# Rounds of mutation against a DUF4254 domain-containing protein

The target is a DUF4254 domain-containing protein from Alphaproteobacteria, and the binder is a small designed protein. Every structure and every effect on binding described here was predicted by computer; none was measured.

Target sequence: MPKDLFHVAPAATFLVANCTALDNAALLLGGPAAQKRLRKLVDELTTAPMLTRRHHRELDALEDLLSLRHVHDEDRIEAARFAAIDPCDPVVEDICMLLDGLQEARKQEIWLV

Starting binder sequence: SETIAEKVLKNDPELFERLKKDPELFRKYVEDELRERYKGTPQTEKRFKRQVKVWLRFDLEVLRKNGASKEFVERVRKEFLR

The two are predicted to dock like this:
């Protein structure tokens, strides 16, 4: 199993490859706290041989953020942040692409937990 | 930087009032406008539908701020924005 010892999780590969765009999206949608949370997750995944249950919970939170599911919930920071976004900003399309990519990468990993 | 609903409010207030009352008309209007806007842009139908969902979220806030009922807002969220 020598080559299998270096298998990188598809979600980890996705986060590293898109880390700048994800950093921008996390800051925009969830503020500095979400940005720091994303950066910590990216750092952890670059050295993780396998995704832990906590990593999956963190990926769930990231997917939830990118999905804009909570932007109409006035109790959540996402609502105020979403209200400030220009619908014509190219970042809107970036968020769609990032969500699609994250979901696809995670779909490929469902059996590694 | 003008949402579809803002443009309708400005240019066709009668249509705006109908959009506030009919979730399917609202969804269709937004989707039709975006199909024209993204005409010629290479993308999958899945990606296009995700963009429609995002624009519905922006436009729904405009409707809510301009008198759409809580019942209407919840119907749109439940039917199109889950």
């Amino acid at each position: 199993m020598p080559k299998d010892l270096f298998h990188v999780a598809p979600a980890a590969t996705f986060l590293v490859a898109n880390c700048t765009a994800l950093d921008n999206a996390a800051l925009l949608l969830g503020g500095p706290a979400a940005q720091k949370r994303l950066r910590k997750l990216v750092d952890e995944l670059t050295t993780a041989p396998m995704l832990t249950r906590r990593h999956h919970r963190e990926l769930d939170a990231l997917e939830d953020l990118l999905s804009l599911r909570h932007v109409h919930d006035e109790d959540r920071i996402e609502a105020a942040r979403f209200a400030a976004i220009d619908p014509c900003d190219p970042v809107v399309e970036d968020i769609c692409m990032l969500l699609d990519g994250l979901q696809e990468a995670r779909k490929q990993e469902i059996w590694l937990v | 930087s003008e949402t579809i609903a803002e443009k309708v409010l400005k240019n066709d207030p009668e249509l705006f009032e109908r959009l506030k009352k009919d979730p399917e008309l609202f969804r269709k209007y937004v989707e039709d406008e975006l199909r024209e806007r993204y005409k010629g842009t290479p993308q999958t139908e899945k990606r296009f539908k995700r963009q429609v969902k995002v624009w519905l979220r922006f436009d729904l806030e405009v409707l809510r701020k301009n008198g759409a009922s809580k019942e209407f807002v919840e119907r749109v969220r439940k039917e199109f924005l889950r």

## R47M/L81I

We begin with two mutations made together. Arg47, on the binder's helix 4, packs against the target's Cys96 and Met97 and forms a salt bridge with its Asp100. Leu81, in a loop near the binder's end, only grazes the target's His72. Met47 would give up the positive charge; Ile81 is a change of shape alone. Does the R47M/L81I variant bind the target less or more avidly than the parent sequence?

Equally avidly, or about so, by prediction, and the parent sequence stays as it was. Met47 still packs on Cys96 and Met97, and now on Asp100, but the salt bridge is gone. The binder's Lys46 picks up a salt bridge to Asp100 instead, which may be why the loss costs so little. Ile81 has no lasting contact, and the binder's Glu61 loses its contacts with His72. The two mutations were not separated.

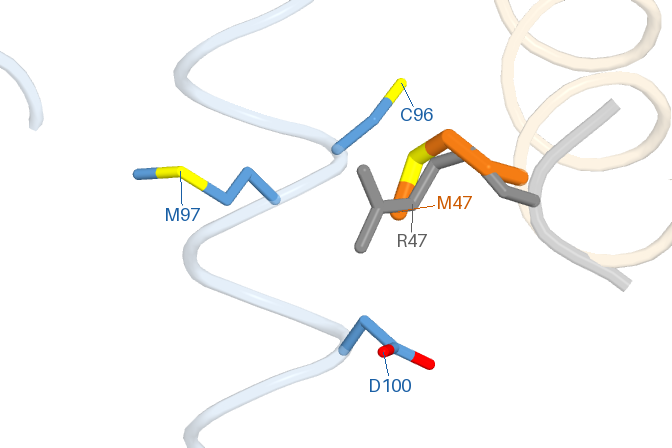
Close-up of R47M, with the old side chain in gray, the new one in orange and the target's Cys96, Met97 and Asp100 in blue. These views use one predicted model apiece and draw its polar contacts as dashes; the text follows the consensus of the predictions, so the two can differ.

## E61I

Further along helix 4, the binder's Glu61 hydrogen-bonds to the target's His72 and packs against it. Isoleucine cannot make that hydrogen bond with its side chain, and it carries no charge. Suppose we are deciding whether to order the E61I variant. Does it bind the target better or worse than the parent sequence?

Better: predicted binding improves by a large margin, and E61I is carried forward. Ile61 still packs on His72 and now also reaches the target's Phe82 and Ala83. The likely reason is that these two nonpolar residues suit a greasy side chain better than a charged one, and that this outweighs the lost hydrogen bond.

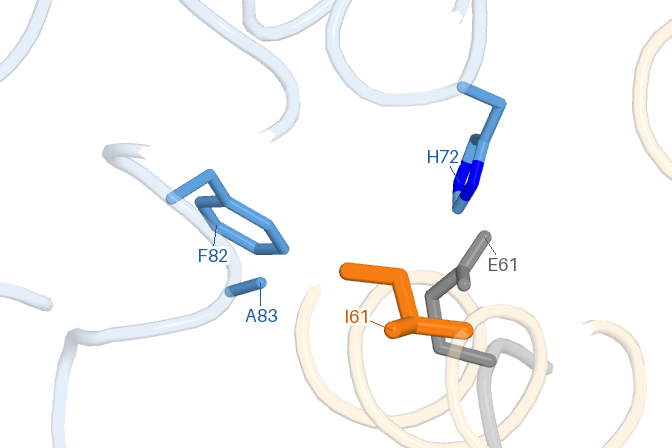
Close-up of E61I beside the target's His72, Phe82 and Ala83.

## R57L

The parent sequence now has Ile61. One helical turn back sits the binder's Arg57, whose side chain hydrogen-bonds to the backbone of the target's Leu68 while packing on Leu68, Val71, His72 and Phe82. Hypothetically, would R57L make this binder worse at binding the target or better?

Worse, the prediction says, so Arg57 stays. Leu57 packs on the same four target residues, but the side-chain hydrogen bond to Leu68 is gone, which may be part of the cost. Yet there are gains too: residue 57 now bonds to His72 through its own backbone, and the binder's Arg77 forms hydrogen bonds to His72 and to the backbone of the target's Arg69. The contacts alone do not settle why the balance falls this way.

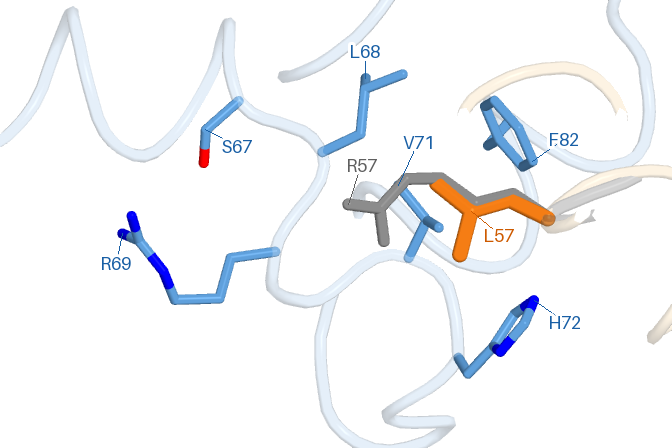
Close-up of R57L among the target's Ser67, Leu68, Arg69, Val71, His72 and Phe82.

## S1M/R77F

Now two distant positions change together. Ser1, in the loop that opens the binder, makes a backbone hydrogen bond to the target's Asp86 and packs on Cys88. Arg77, on helix 5, packs on the target's His72. If the S1M/R77F variant were made, would it lose grip on the target?

Yes, its grip is expected to loosen, and the parent sequence is unchanged. Met1 keeps Cys88 but loses the backbone bond to Asp86, a plausible part of the cost. Phe77 still packs on His72 and adds the target's Arg69. Elsewhere the binder's Arg50 gains a salt bridge to the target's Glu93, and Leu60 loses its packing on His72. Since the two mutations came as a pair, the blame cannot be assigned to either.

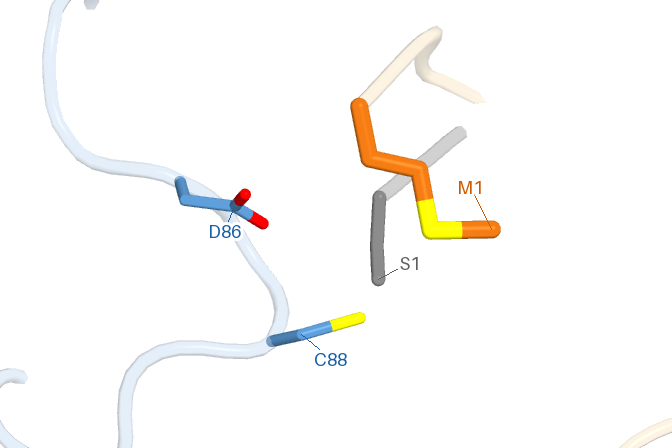
Close-up of S1M near the target's Asp86 and Cys88.

## F26L

The binder's Phe26 lies on helix 3 and has no steady contact with the target. Leucine is also nonpolar, but smaller and without the aromatic ring. True or false: F26L would cost the binder some of its binding to the target?

False; binding is retained, with the variant predicted to be about level with the parent sequence, which stays in place. Leu26 does not touch the target either, so a small effect is no surprise. Two contacts elsewhere do drop out, Ser1 with the target's Cys88 and Ile61 with its His72, without a clear penalty.

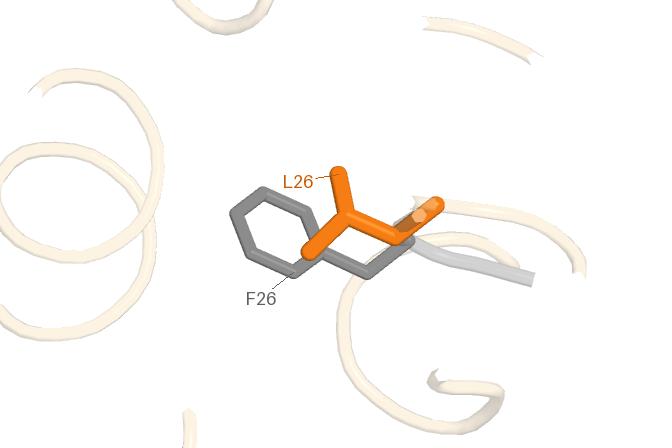
Close-up of F26L, with no target residue near enough to be drawn.

## V54F

Back on helix 4, the binder's Val54 packs between the target's Leu68 and Val92. Phenylalanine is just as greasy but considerably bigger. Does the V54F variant bind the target less or more avidly than the parent sequence?

Less avidly, according to the prediction, and Val54 stays. This may seem odd, because Phe54 touches more of the target: Leu68 and Val92 as before, plus Phe82, Ile95 and Cys96. The binder's Arg77, meanwhile, lets go of His72. A likely reading is that the larger ring fits poorly in this space, so that added contacts do not repay the strain of making room.

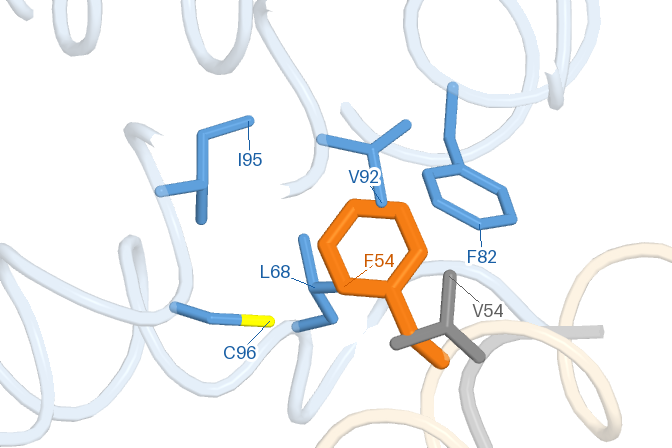
Close-up of V54F with the target's Leu68, Phe82, Val92, Ile95 and Cys96.

## W55L/L60H

Next door, the binder's Trp55 packs on the target's Pro87 and Cys88. Leu60, on the same helix, packs on His72. One mutation removes an aromatic ring system; the other puts a polar ring where a greasy chain was. If we had to decide whether to order the W55L/L60H variant, would we expect it to bind better or worse than the parent sequence?

Worse; predicted binding drops a long way, and neither mutation is kept. The model no longer settles on a trustworthy placement for the binder, so there are no new contacts to read. Losing the large aromatic surface against Pro87 could be responsible, but so could the polar histidine, and this pair cannot tell us which.

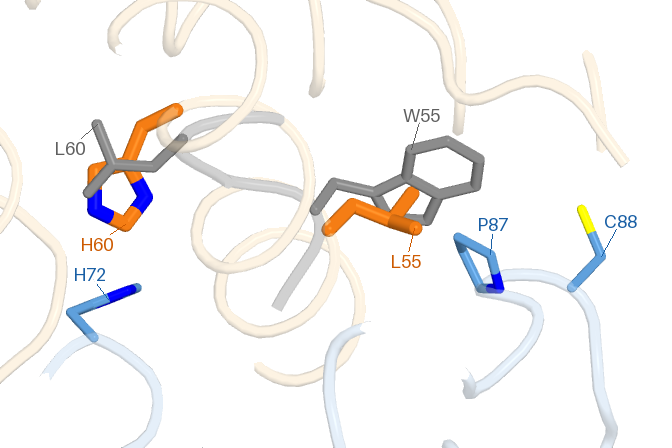
Close-up of W55L and L60H with the target's His72, Pro87 and Cys88.

## S1G/R57L

R57L returns, on the same parent sequence as before, this time with S1G beside it. Ser1 bonds through its backbone to the target's Asp86 and packs on Cys88. Arg57 packs on Leu68, Val71, His72 and Phe82, with its side chain hydrogen-bonded to the backbone of Leu68. Hypothetically, would S1G/R57L make this binder worse at binding the target or better?

Better, in the prediction, and both mutations are carried forward. Gly1 keeps the backbone bond to Asp86 but gives up the packing on Cys88. Leu57 makes the same contacts it made alone, and Arg77 again bonds to His72 and to the backbone of Arg69. So the contacts do not explain the reversal. What we can say is that R57L is predicted to help only in company with S1G; S1G by itself remains untested.

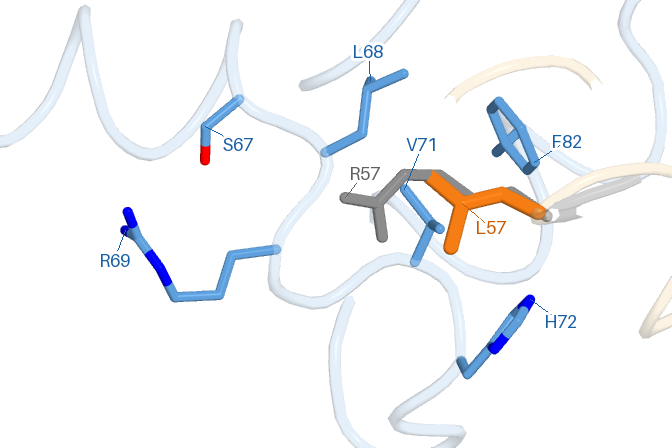
Close-up of R57L, from the paired variant, with the target's Ser67, Leu68, Arg69, Val71, His72 and Phe82.

## V54F, on the new parent

The parent sequence now carries Gly1, Leu57 and Ile61, and in it Val54 packs on the target's Leu68, Phe82 and Val92. With its neighbor at 57 changed, perhaps the larger ring has a fresh chance. If the V54F variant were made, would it lose grip on the target?

Yes, its grip would loosen, and by a large amount, as modelled. Phe54 gains Ile95 and Cys96 but loses Phe82. Around it, Arg47 loses its salt bridge to the target's Asp100, Leu57 its backbone bond to His72, and Ile61 its packing on His72. Size is again the likely culprit: the bulkier ring seems to disturb neighbors that were well placed. Val54 stays.

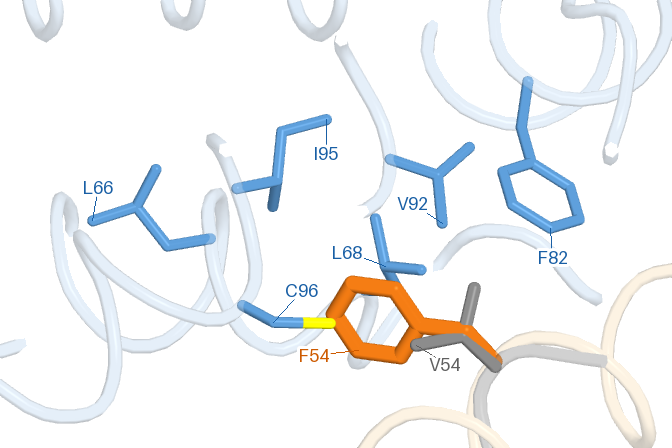
Close-up of V54F in the new parent, with the target's Leu66, Leu68, Phe82, Val92, Ile95 and Cys96.

## W55F

Trp55 of the binder still packs on the target's Pro87 and Cys88. Phenylalanine keeps an aromatic ring but is smaller. True or false: W55F would cost the binder some of its binding to the target?

True, binding is lost, and the predicted loss is large. No dependable placement emerges, so the new contacts cannot be described. Since Phe55 is aromatic too, aromatic character alone is apparently not enough; the full size of tryptophan probably matters. Trp55 is kept.

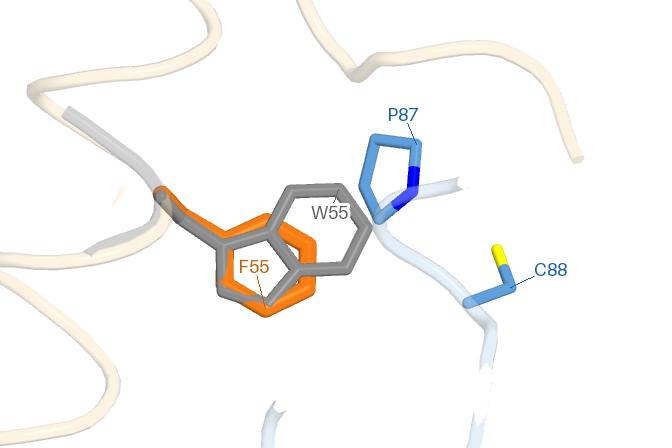
Close-up of W55F, laid onto the earlier design's pose, with the target's Pro87 and Cys88.

## K46H/F58R

Two more helix 4 positions change at once. The binder's Lys46 only brushes the target's Asp100. Phe58 is far more engaged, packing on Phe82, Ile85, Pro87 and Val92. Does the K46H/F58R variant bind the target less or more avidly than the parent sequence?

Far less avidly, by prediction, and the parent sequence stands. Once more the binder has no reliable modelled position. The likelier cause is a charged arginine facing four nonpolar target residues, but K46H came along with it, so that remains an inference.

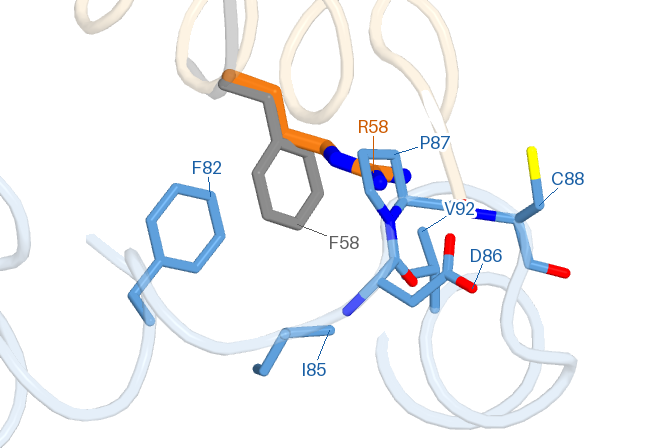
Close-up of F58R, laid onto the earlier design's pose, with the target's Phe82, Ile85, Asp86, Pro87, Cys88 and Val92.

## L57K

Leu57 now packs on the target's Leu68, Val71, His72 and Phe82, and bonds to His72 through its backbone. Lysine would bring a positive charge back to this position, as the original arginine did. Were we deciding whether to order the L57K variant, would we expect better binding than the parent sequence gives, or worse?

Worse; binding is predicted to drop sharply, and Leu57 stays. Yet Lys57 keeps all those contacts, and its side chain adds hydrogen bonds to the backbone of Ser67 and Leu68. Elsewhere, Val54 loses Phe82 and Arg77 trades its hydrogen bond with His72 for packing. The cost of holding a charge against mostly nonpolar neighbors may be part of it, but arginine served here in an earlier parent, so the contacts do not fully explain so large a fall.

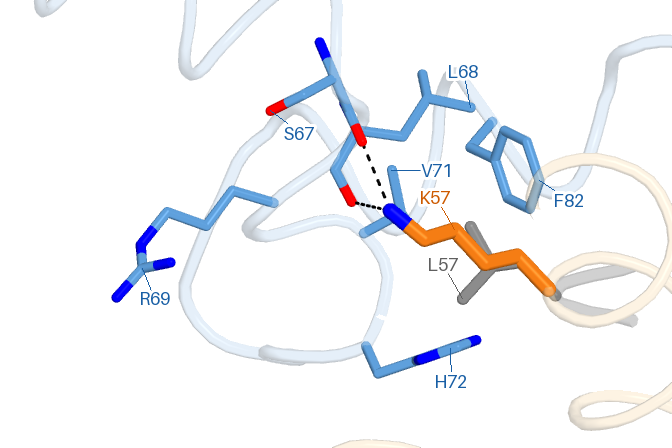
Close-up of L57K with the target's Ser67, Leu68, Arg69, Val71, His72 and Phe82.

## W55L

Here is W55L without its former partner. Trp55 packs on the target's Pro87 and Cys88; leucine is nonpolar, but smaller and not aromatic. Hypothetically, would W55L make this binder worse at binding the target or better?

Worse, and by a wide margin in the prediction, so Trp55 remains. No convincing placement is found, and no contacts can be listed. This round shows that W55L is damaging by itself, at least in this parent. Leucine and phenylalanine both fall short, which fits a need for tryptophan's larger surface.

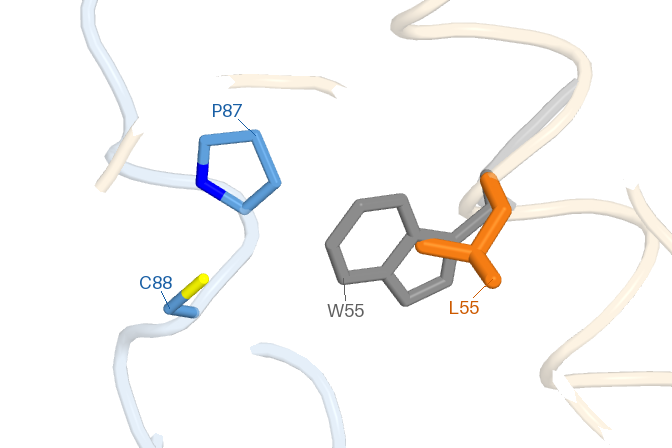
Close-up of W55L, laid onto the earlier design's pose, with the target's Pro87 and Cys88.

## I61L

The binder's Ile61 packs on the target's His72, Phe82 and Ala83. Leucine has the same atoms in a different branching pattern. If the I61L variant were made, would it lose grip on the target?

No, its grip stays about the same, as far as the model can tell, and Ile61 is kept. Leu61 packs on the same three residues, while Val54 loses its contact with Phe82. Two nonpolar side chains of equal size seem to be nearly interchangeable here.

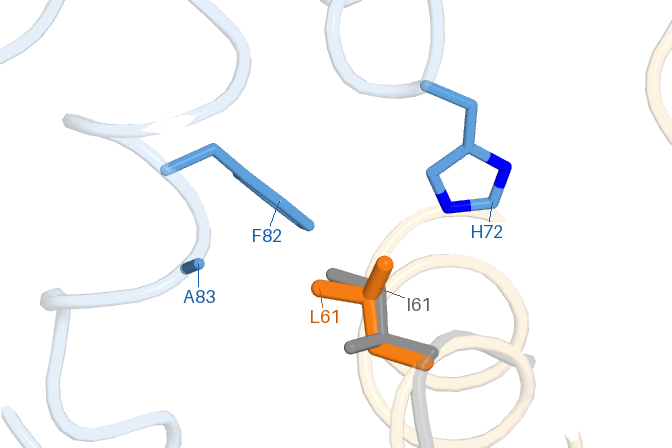
Close-up of I61L with the target's His72, Phe82 and Ala83.

## Q51L

The binder's Gln51, on helix 4, sits at the margin of the interface, making only fleeting contact with the target's Glu93 and Cys96. Leucine replaces a polar side chain with a nonpolar one. True or false: Q51L would cost the binder some of its binding to the target?

False; it gains binding, the prediction says, and Q51L is carried forward. Leu51 still touches lightly, now reaching Val92 as well as Glu93 and Cys96, while the binder's Tyr38 begins to pack on Glu93. A nonpolar side chain may simply be more at ease near Val92 and Cys96, though such faint contacts are thin evidence.

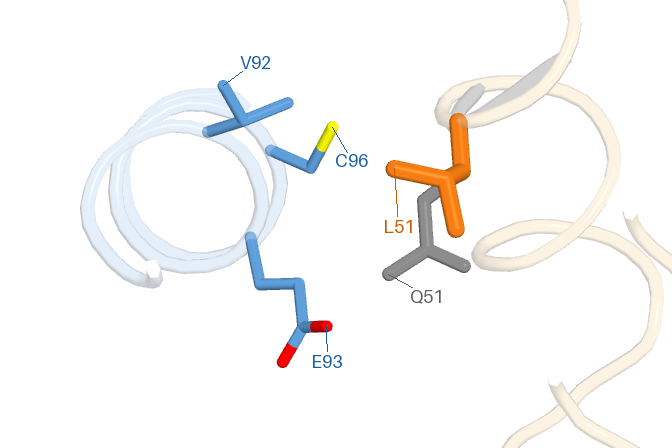
Close-up of Q51L near the target's Val92, Glu93 and Cys96.

## F58V/I61F

The parent sequence now includes Leu51. Phe58 packs on the target's Phe82, Ile85, Pro87 and Val92, and Ile61 on His72, Phe82 and Ala83. This pair shrinks one greasy side chain and enlarges the other. Does the F58V/I61F variant bind the target less or more avidly than the parent sequence?

Much less avidly, by prediction, and neither mutation is kept. The binder's modelled position is not reliable enough to read. Both replacements are nonpolar, so greasiness alone does not seem to suffice; size probably matters at one position or both, but the pair does not say which.

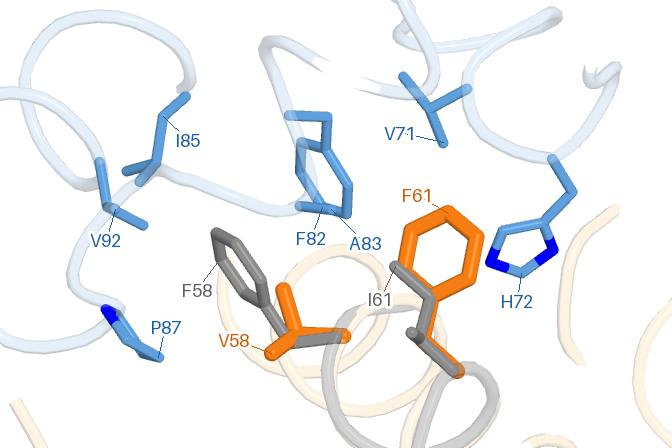
Close-up of F58V and I61F, laid onto the earlier design's pose, with the target's Val71, His72, Phe82, Ala83, Ile85, Pro87 and Val92.

## I61W

Ile61 again, alone this time, with its packing on the target's His72, Phe82 and Ala83. Tryptophan is much larger. If the choice were whether to order the I61W variant, should we expect it to bind better or worse than the parent sequence?

Worse; predicted binding drops, and Ile61 stays. Trp61 holds on to His72 and meets Glu74, but it loses Phe82 and Ala83. Val54 also loses Phe82, and Arg77 its hydrogen bond to the backbone of Arg69. Tryptophan is probably too big to settle where isoleucine did.

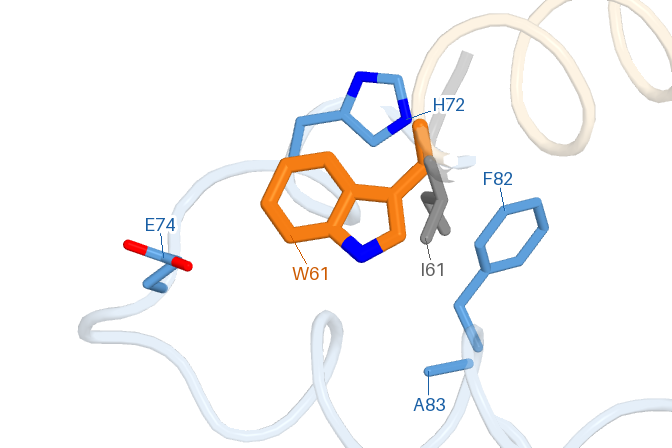
Close-up of I61W with the target's His72, Glu74, Phe82 and Ala83.

## R77K

Finally, helix 5. The binder's Arg77 hydrogen-bonds to the target's His72 and to the backbone of its Arg69. Lysine keeps the positive charge on a different end group. Hypothetically, would R77K make this binder worse at binding the target or better?

Neither better nor worse, to any clear degree, in the prediction, so the parent sequence keeps Arg77. Lys77 still hydrogen-bonds to His72 and also packs on it, but loses the bond to Arg69. The retained charge and the extra packing may offset that loss.

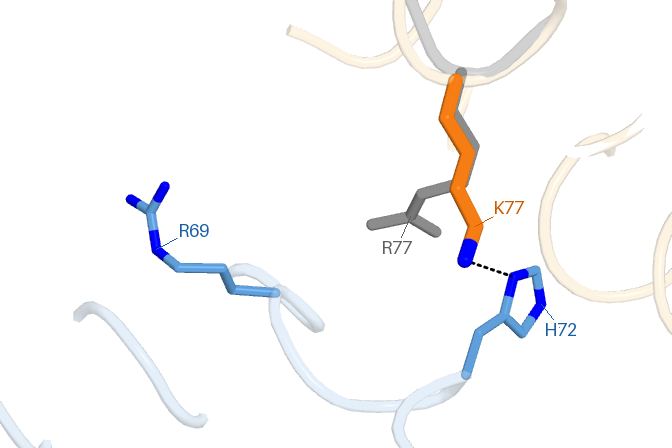
Close-up of R77K with the target's Arg69 and His72.

## The sequence after all the rounds

The best design overall is the parent sequence as it now stands, with S1G, Q51L, R57L and E61I. It is predicted to bind far better than the starting design, and its modelled interface is a confident one.

Final binder sequence: GETIAEKVLKNDPELFERLKKDPELFRKYVEDELRERYKGTPQTEKRFKRLVKVWLLFDLIVLRKNGASKEFVERVRKEFLR

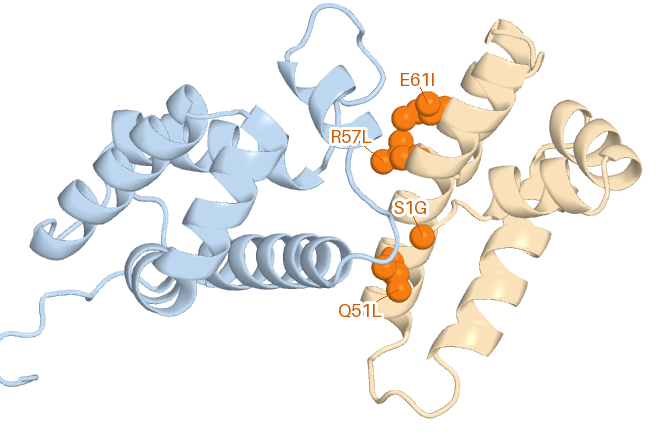
The whole final complex, with the target in pale blue, the binder in pale orange and the side chains that differ from the start as orange spheres.

## What this target wants from a binder

The predictions favor a mostly nonpolar face on helix 4, with each side chain sized to its place. Position 55 wants tryptophan, against the target's Pro87 and Cys88; phenylalanine and leucine each fail there alone. Position 58 appears to want phenylalanine, among Phe82, Ile85, Pro87 and Val92, though both of its replacements came with a second mutation. Position 54 favors compact valine over phenylalanine in both parents tried.

Position 61 favors a mid-sized nonpolar side chain, isoleucine or leucine, over His72, Phe82 and Ala83. Glutamate is much weaker there, and tryptophan too large. Position 51, at the margin, does better with leucine than with glutamine.

Position 57 depends on context. Leucine is favored alongside Gly1, but not alongside Ser1, and lysine does badly once leucine is in place. At position 1, glycine is supported only as part of that pair.

Around this greasy center lies a polar rim. Arg47 and Arg50 form salt bridges with the target's Asp100, and Tyr38 hydrogen-bonds to Glu93. Arg50 and Tyr38 were never varied, and methionine at 47 cost little when Lys46 could reach Asp100, so no single one of these contacts is shown to be essential. Position 77 accepts arginine or lysine near His72.

What the predictions advise against, then, is shrinking Trp55, crowding positions 54 and 61 with large rings, and assuming that more contacts must mean tighter binding. Phe54 and Lys57 both gained contacts and were still predicted to bind less well.